Researcher: The target is a DUF1579 domain-containing protein from Cohaesibacter.

Target sequence: MSLNRTIRLLPLMLLGASAFVTASPASAKTFLEELHGSWRGLGTIHHKGSNPHDDPIACRIKAKFRANSDTLSLSGRCGSVSLTSSFSSTLTEDANGYVSGTPILQTGSMAKIGLEGNAEPNRLRLKGTDGTNEVFISFFLTGDGKFQTISGRNKGPKEVNEIVINWKKQ

Starting minibinder: MKLTLEEFYEFLKTGNIEDYTEEEKREIVRDMIKNHSIDEIDDILFDVVPDTEFSKKMFKLYVEILKELQ

Structure prediction before any mutation:
């Protein structure tokens, strides 16, 4: 009378079919999608060169991610003790995680230098040059509605500035 | 000292750094943060900060205090 026990062992063979771990893919998206929202930045401008010194900087940005084109549009305003600037930028991520666009904290001819780089899970490093100037910006996701940017400009071998901003989602 | 946004604008434009202690300047900044939105204060500061040494000092304190409040 043990046949009923033998039949119950058959369901365990179906566990072999469930051995493929199909954890639903996380809804993890492009890096740029993580930057969607309104943000306030507080930071420091590190002036490099003949009179090195630090100045505070405060910023507000609005970033709009558009999933149909994997594009992030940014607009914002920053103030420092020396000047105020408004800026806009557009970043586009392709299917391979390659990102291109324009700087967010540069003005004039520096704002026209194309940036490019590759997105990683928690950071994006972009840089560009016009032959004389190098501009760069890196984004570091720090969690809990926060990220950091480190940006700057070099002129030939000389560092001009570095700007470190901590951003908090509004 | 409790200022409206318009009074704060005029305060930044016309203030003398020597008329206030460090602690008095900080208290004014904290009162502004308590009584107004950050966006409203930012708009005032971004318009005036390059104009005077007093407004530059007040902006430095503002950023410093906002960092402390995070």
């Amino acid at each position: 009378m043990s046949l009923n026990r033998t039949i119950r062992l058959l369901p365990l063979m179906l566990l072999g079919a469930s051995a493929f771990v199909t954890a639903s893919p996380a809804s993890a998206k492009t890096f740029l999608e993580e930057l969607h929202g309104s943000w306030r930045g507080l930071g420091t401008i590190h002036h490099k060169g003949s009179n090195p010194h630090d100045d505070p900087i405060a910023c507000r940005i609005k970033a709009k991610f558009r999933a149909n084109s994997d594009t992030l549009s940014l607009s914002g305003r920053c103030g420092s003790v020396s000047l105020t600037s408004s800026f806009s930028s557009t970043l586009t991520e392709d299917a391979n995680g390659y990102v291109s666009g324009t700087p967010i904290l540069q003005t004039g001819s520096m704002a026209k230098i194309g940036l490019e780089g590759n997105a990683e899970p928690n950071r994006l490093r972009l840089k560009g040059t016009d032959g004389t100037n190098e501009v760069f910006i890196s984004f570091f996701l720090t969690g809990d509605g926060k990220f950091q940017t480190i940006s700057g400009r070099n002129k030939g071998p000389k560092e001009v500035n570095e700007i470190v901003i901590n951003w908090k989602k509004q | 000292m409790k200022l409206t946004l318009e009074e704060f604008y005029e305060f930044l434009k016309t203030g003398n750094i020597e008329d206030y202690t460090e602690e008095e300047k900080r208290e004014i900044v904290r009162d502004m943060i308590k009584n107004h939105s950050i966006d409203e204060i930012d708009d005032i500061l971004f318009d005036v900060v390059p104009d005077t040494e007093f407004s530059k000092k007040m902006f430095k304190l503002y950023v410093e205090i906002l960092k402390e409040l995070q």

Modeller: Every structure and binding outcome here comes from computation rather than experiment.

Researcher: Is the K56R variant predicted to bind more strongly than the starting design?

Modeller: No, weaker. In helix 4, arginine keeps lysine's contact with target V81 and adds a salt bridge to target D55. Binder F59 gains contact with V81, but binder V49 and K60 lose it, which may outweigh the new charge pair.

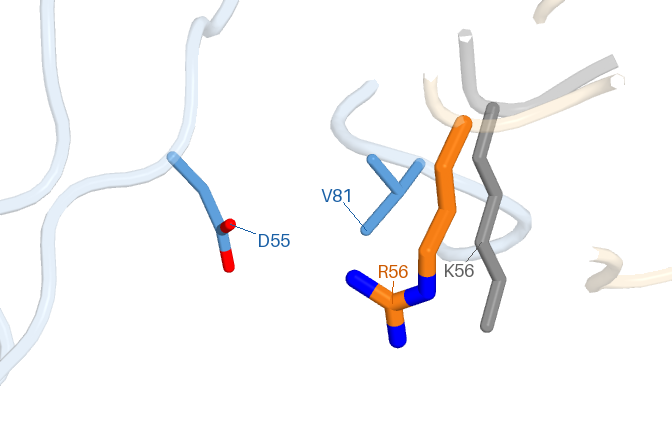
K56R beside target D55 and V81, with the old side chain gray, the new one orange and target residues blue. Here and below, any dashes link polar atoms that lie close in one sampled model; only those that persist from model to model count as bonds in the text.

Researcher: Does I38M leave predicted binding better or worse?

Modeller: Neither; it looks about equal. This helix 3 position rests against target R40 with either side chain. Neighbouring binder D39 loses its packing and salt bridge with target R60, at little apparent cost.

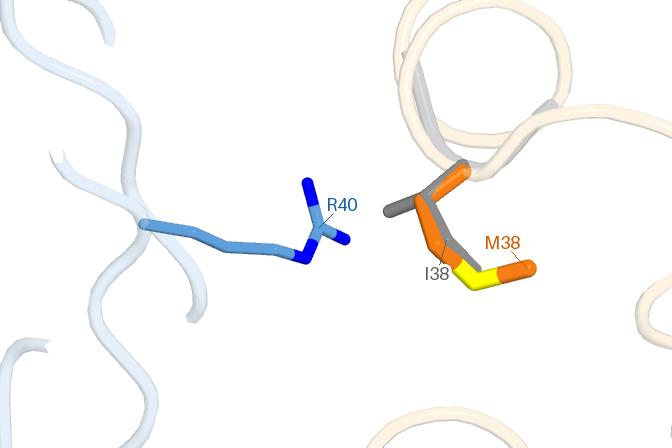
I38M with target R40.

Researcher: Is modelled binding enhanced by I38L?

Modeller: Yes, enhanced, and this variant becomes the current lead. Leucine lies against target R40 as isoleucine does, and binder D39 gains a salt bridge to that arginine. Leucine branches farther from the backbone and generally suits helices better, so it may improve the local fit.

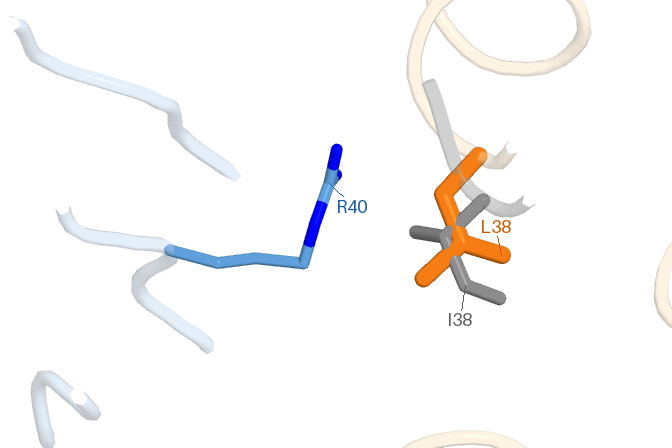
I38L with target R40.

Researcher: Up, down or flat: how does D47S affect predicted binding?

Modeller: Flat, so the current lead stays. The helix 3 aspartate forms a salt bridge with target R77, which the short, neutral serine hardly reaches. Binder K67 picks up contact with target G43. The bridge appears dispensable.

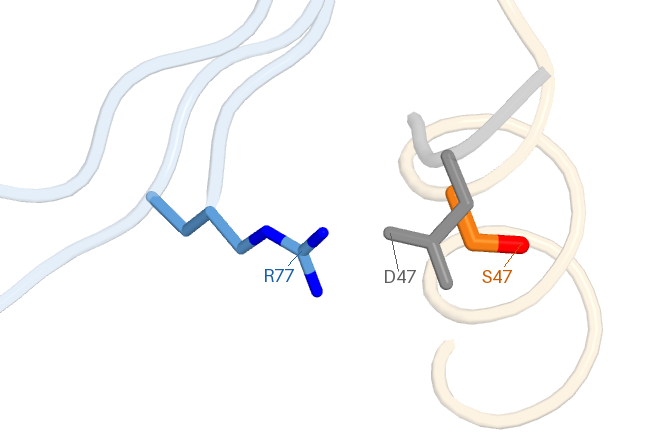
D47S with target R77.

Researcher: What is the computed verdict on L66F: tighter, looser or the same?

Modeller: Much looser. Leucine in helix 4 sits against target L42, and phenylalanine touches both L42 and R40. The contacts alone don't explain so large a drop, though the rigid ring may be too bulky here.

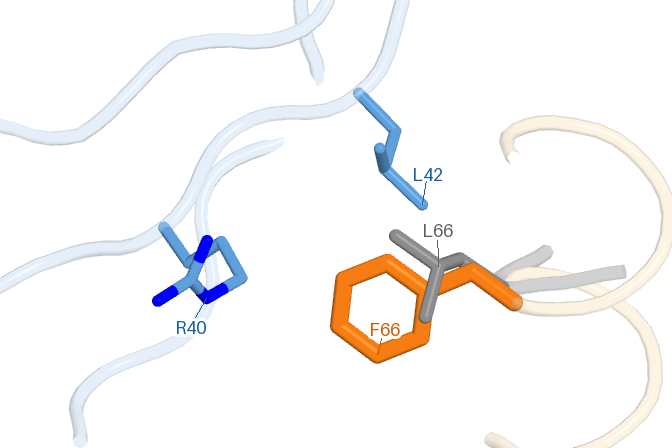
L66F with target R40 and L42.

Researcher: Is L38D expected to be a stronger binder than the current lead?

Modeller: No, equivalent. Aspartate keeps the packing on target R40 and adds a salt bridge to it. Binder Y62 gains a hydrogen bond to R40, while binder D42 and Q70 gain packing on target R60 and K168, respectively. However, the bridges from binder D39 to R40 and binder D47 to target R77 disappear, so gains and losses may cancel.

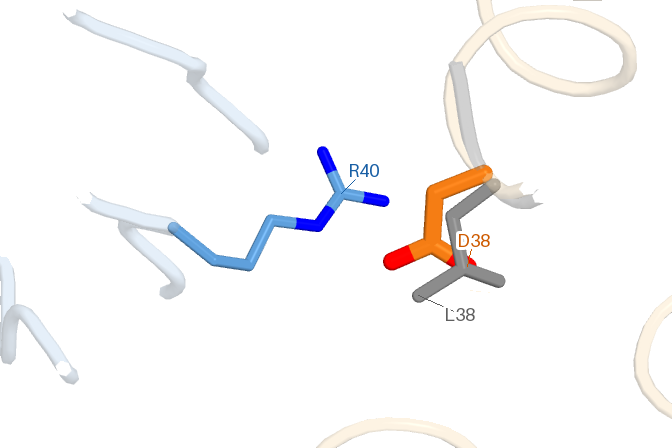
L38D with target R40.

Researcher: Does L38E make modelled binding better or worse?

Modeller: Neither, so leucine stays. The longer glutamate trades packing on target R40 for salt bridges to both R40 and target R60. Binder Y62 again hydrogen-bonds to R40, but the same D39 and D47 bridges go, as does binder F59's contact with target I57. An added acid seems to redistribute the charge pairs without a net benefit.

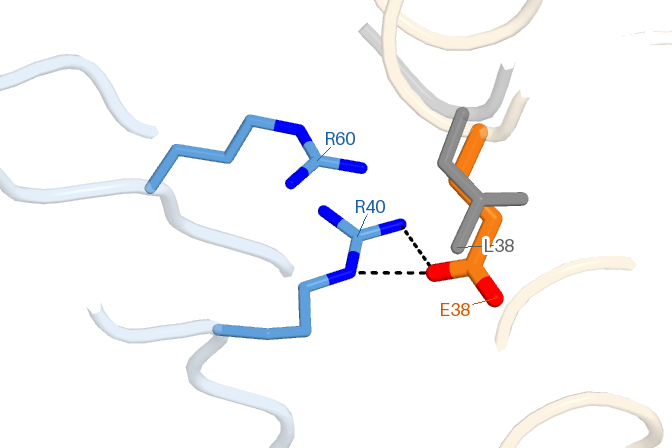
L38E with target R40 and R60.

Researcher: Does F46Y enhance predicted binding?

Modeller: No, it is diminished. This helix 3 phenylalanine covers target strand residues A58, R77, C78, G79 and T84, with a backbone hydrogen bond to T84. Tyrosine hydrogen-bonds to the backbone of target A58 and C59 and keeps most of the packing, but loses T84. The new bonds may not repay the cost of removing its hydroxyl from water.

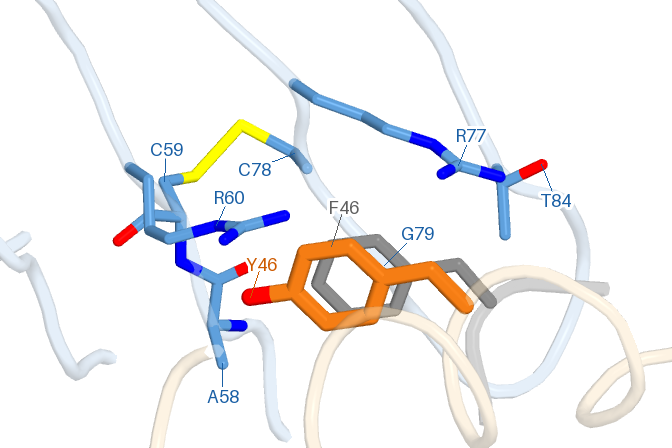
F46Y with target A58, C59, R60, R77, C78, G79 and T84.

Researcher: Does K60P send computed binding up, down or flat?

Modeller: Flat, and it isn't kept. Proline touches target P56 and V81 just as lysine does, and binder F59 gains contact with V81. Proline usually strains a helix, yet no clear penalty shows at this spot in helix 4.

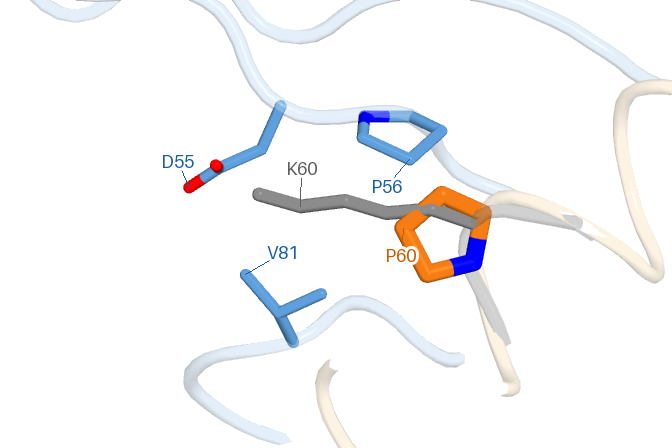
K60P with target D55, P56 and V81.

Researcher: What is the prediction for F46H: tighter, looser or the same?

Modeller: Looser. Histidine retains target R77, G79 and T84 and adds a hydrogen bond to the G79 backbone, but the smaller ring gives up A58 and C78. Binder K60 also loses target V81, while binder Q70 gains target K168. Together with tyrosine, this suggests the patch prefers a nonpolar ring.

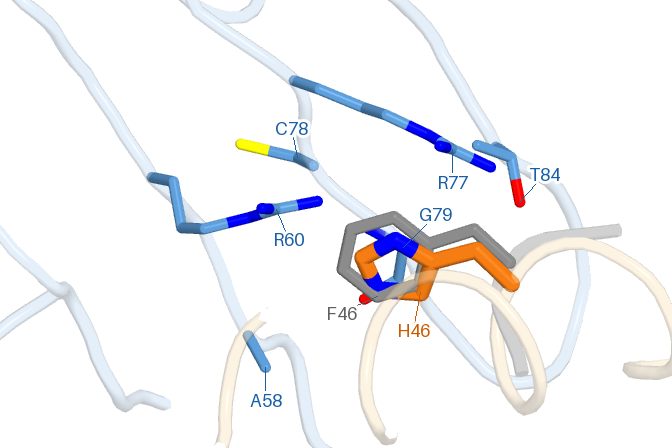
F46H with target A58, R60, R77, C78, G79 and T84.

Researcher: Is D39Y a stronger binder in the predictions?

Modeller: No, weaker. The helix 3 aspartate forms salt bridges with target R40 and R60, whereas tyrosine only leans on R60. A bulky, neutral ring probably suits this positively charged area less well than an acid.

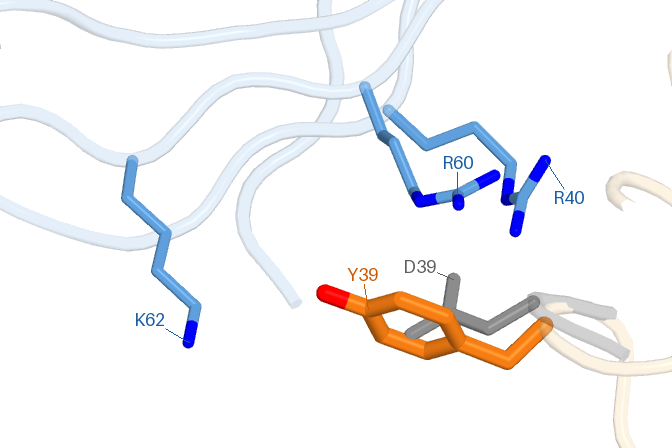
D39Y with target R40, R60 and K62.

Researcher: Does P50T leave expected binding better or worse?

Modeller: Better, and it joins I38L in the current lead. Proline in helix 3 only grazes target V81, S82 and L83, while threonine settles against S82 and L83. Binder V49 gains contact with target S80, though binder F46 stops packing on target T84. Replacing the rigid proline may let the helix sit more snugly along this loop and strand.

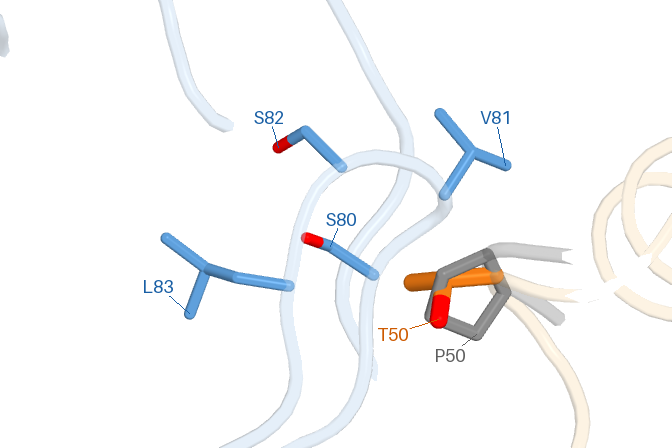
P50T with target S80, V81, S82 and L83.

Researcher: Is predicted binding enhanced by L45F?

Modeller: No, essentially unaltered, so leucine remains. Neither side chain at this helix 3 position makes lasting contact with the target. Binder F46 gains a backbone hydrogen bond to target T84 and binder V49 loses target V81, indirect shifts with little net effect.

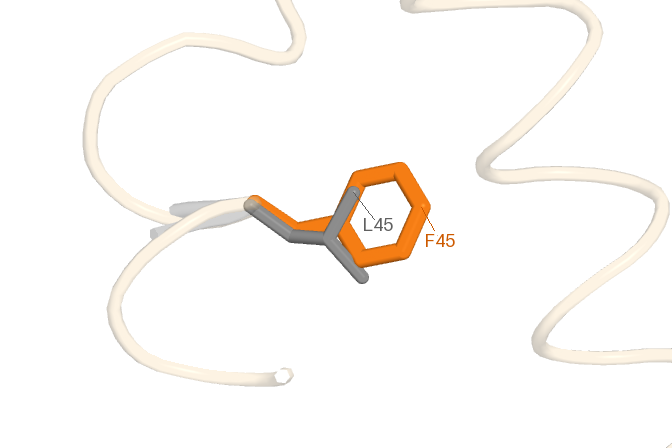
L45F, with no target residue close enough to be drawn.

Researcher: Up, down or flat for modelled binding with V49K?

Modeller: Down. Valine in helix 3 nestles against target S80 and V81. Lysine packs on target G79 and S80 instead, hydrogen-bonding to T84 and the backbone of S80 and L83. Binder F46 and F59 gain contacts too, but binder T50 loses L83 and binder D47 loses its bridge to target R77. Tucking a charge against these uncharged residues may cost more than the hydrogen bonds return.

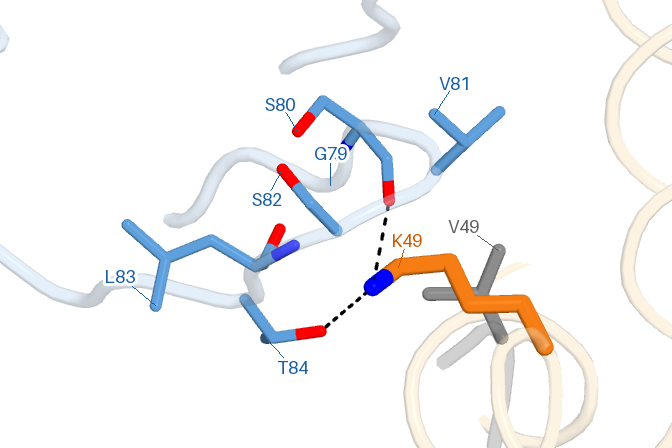
V49K with target G79, S80, V81, S82, L83 and T84.

Researcher: What is the computed verdict on D39E: tighter, looser or the same?

Modeller: The same, so aspartate stays. Glutamate keeps the packing on target R60 but drops the salt bridge to target R40. That bridge therefore seems inessential, and tyrosine's poorer showing may reflect its bulk or lack of charge.

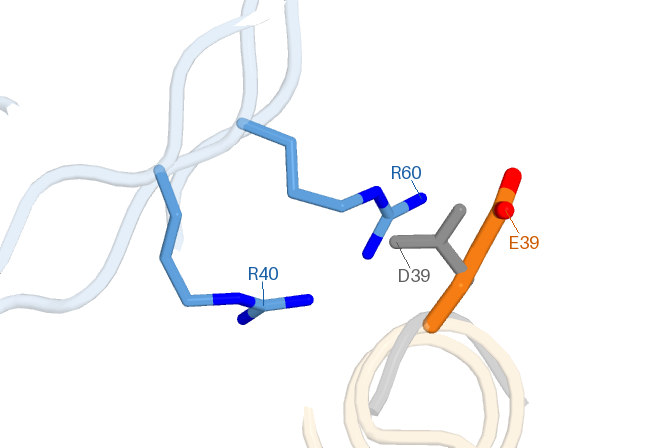
D39E with target R40 and R60.

Researcher: Is K60V predicted to bind more strongly than the current lead?

Modeller: No, equivalent, and lysine is retained. The shorter valine keeps contact with target P56 but not V81. As with proline, losing the positive charge seems to matter little.

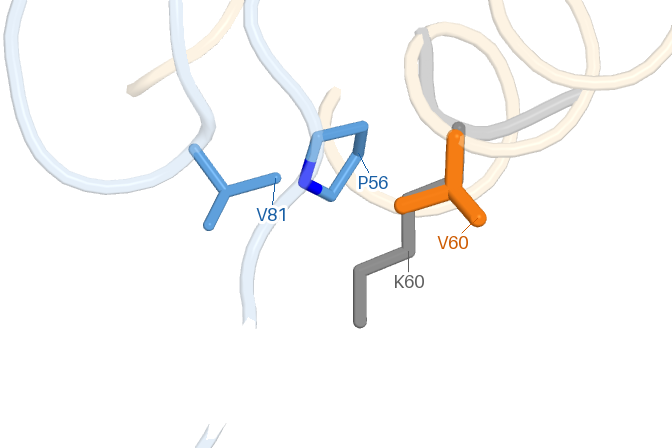
K60V with target P56 and V81.

Researcher: Which design is best overall?

Modeller: The one carrying I38L and P50T. It is predicted to bind far better than the start, and its modelled interface is a confident one.

Final sequence: MKLTLEEFYEFLKTGNIEDYTEEEKREIVRDMIKNHSLDEIDDILFDVVTDTEFSKKMFKLYVEILKELQ

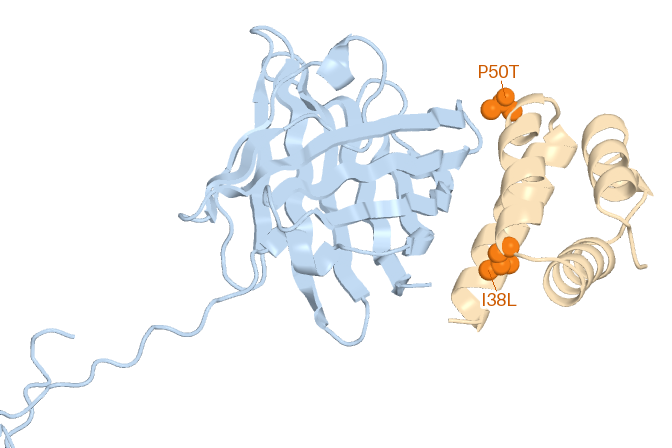
The final complex, with the target pale blue, the binder pale orange and the side chains that differ from the start as orange spheres.

Researcher: What does this target want from a binder?

Modeller: The predictions favor nonpolar side chains from helices 3 and 4 lying across its strands and adjoining loop. Binder F46 covers target A58 and R77 to G79, and does better than tyrosine or histidine. Binder F59 spans target P56 to A58, G79 and S80, with binder V63 also on P56, though no substitution probes either position. Binder L66 suits target L42, and binder V49 and T50 fit along target S80 to L83.

Beside that packing, binder D39, D42, D43 and D47 face target R40, R60 and R77, although some individual salt bridges appear expendable. Binder position 38 does well with leucine or an acid, position 39 takes either acid, and positions 45 and 60 tolerate the substitutions tried.

The predictions argue most strongly against phenylalanine at binder position 66, and also against tyrosine at 39, lysine at 49, proline at 50 and arginine at 56. Extra hydrogen bonds or salt bridges are no guarantee of better predicted binding, especially where they disturb existing packing.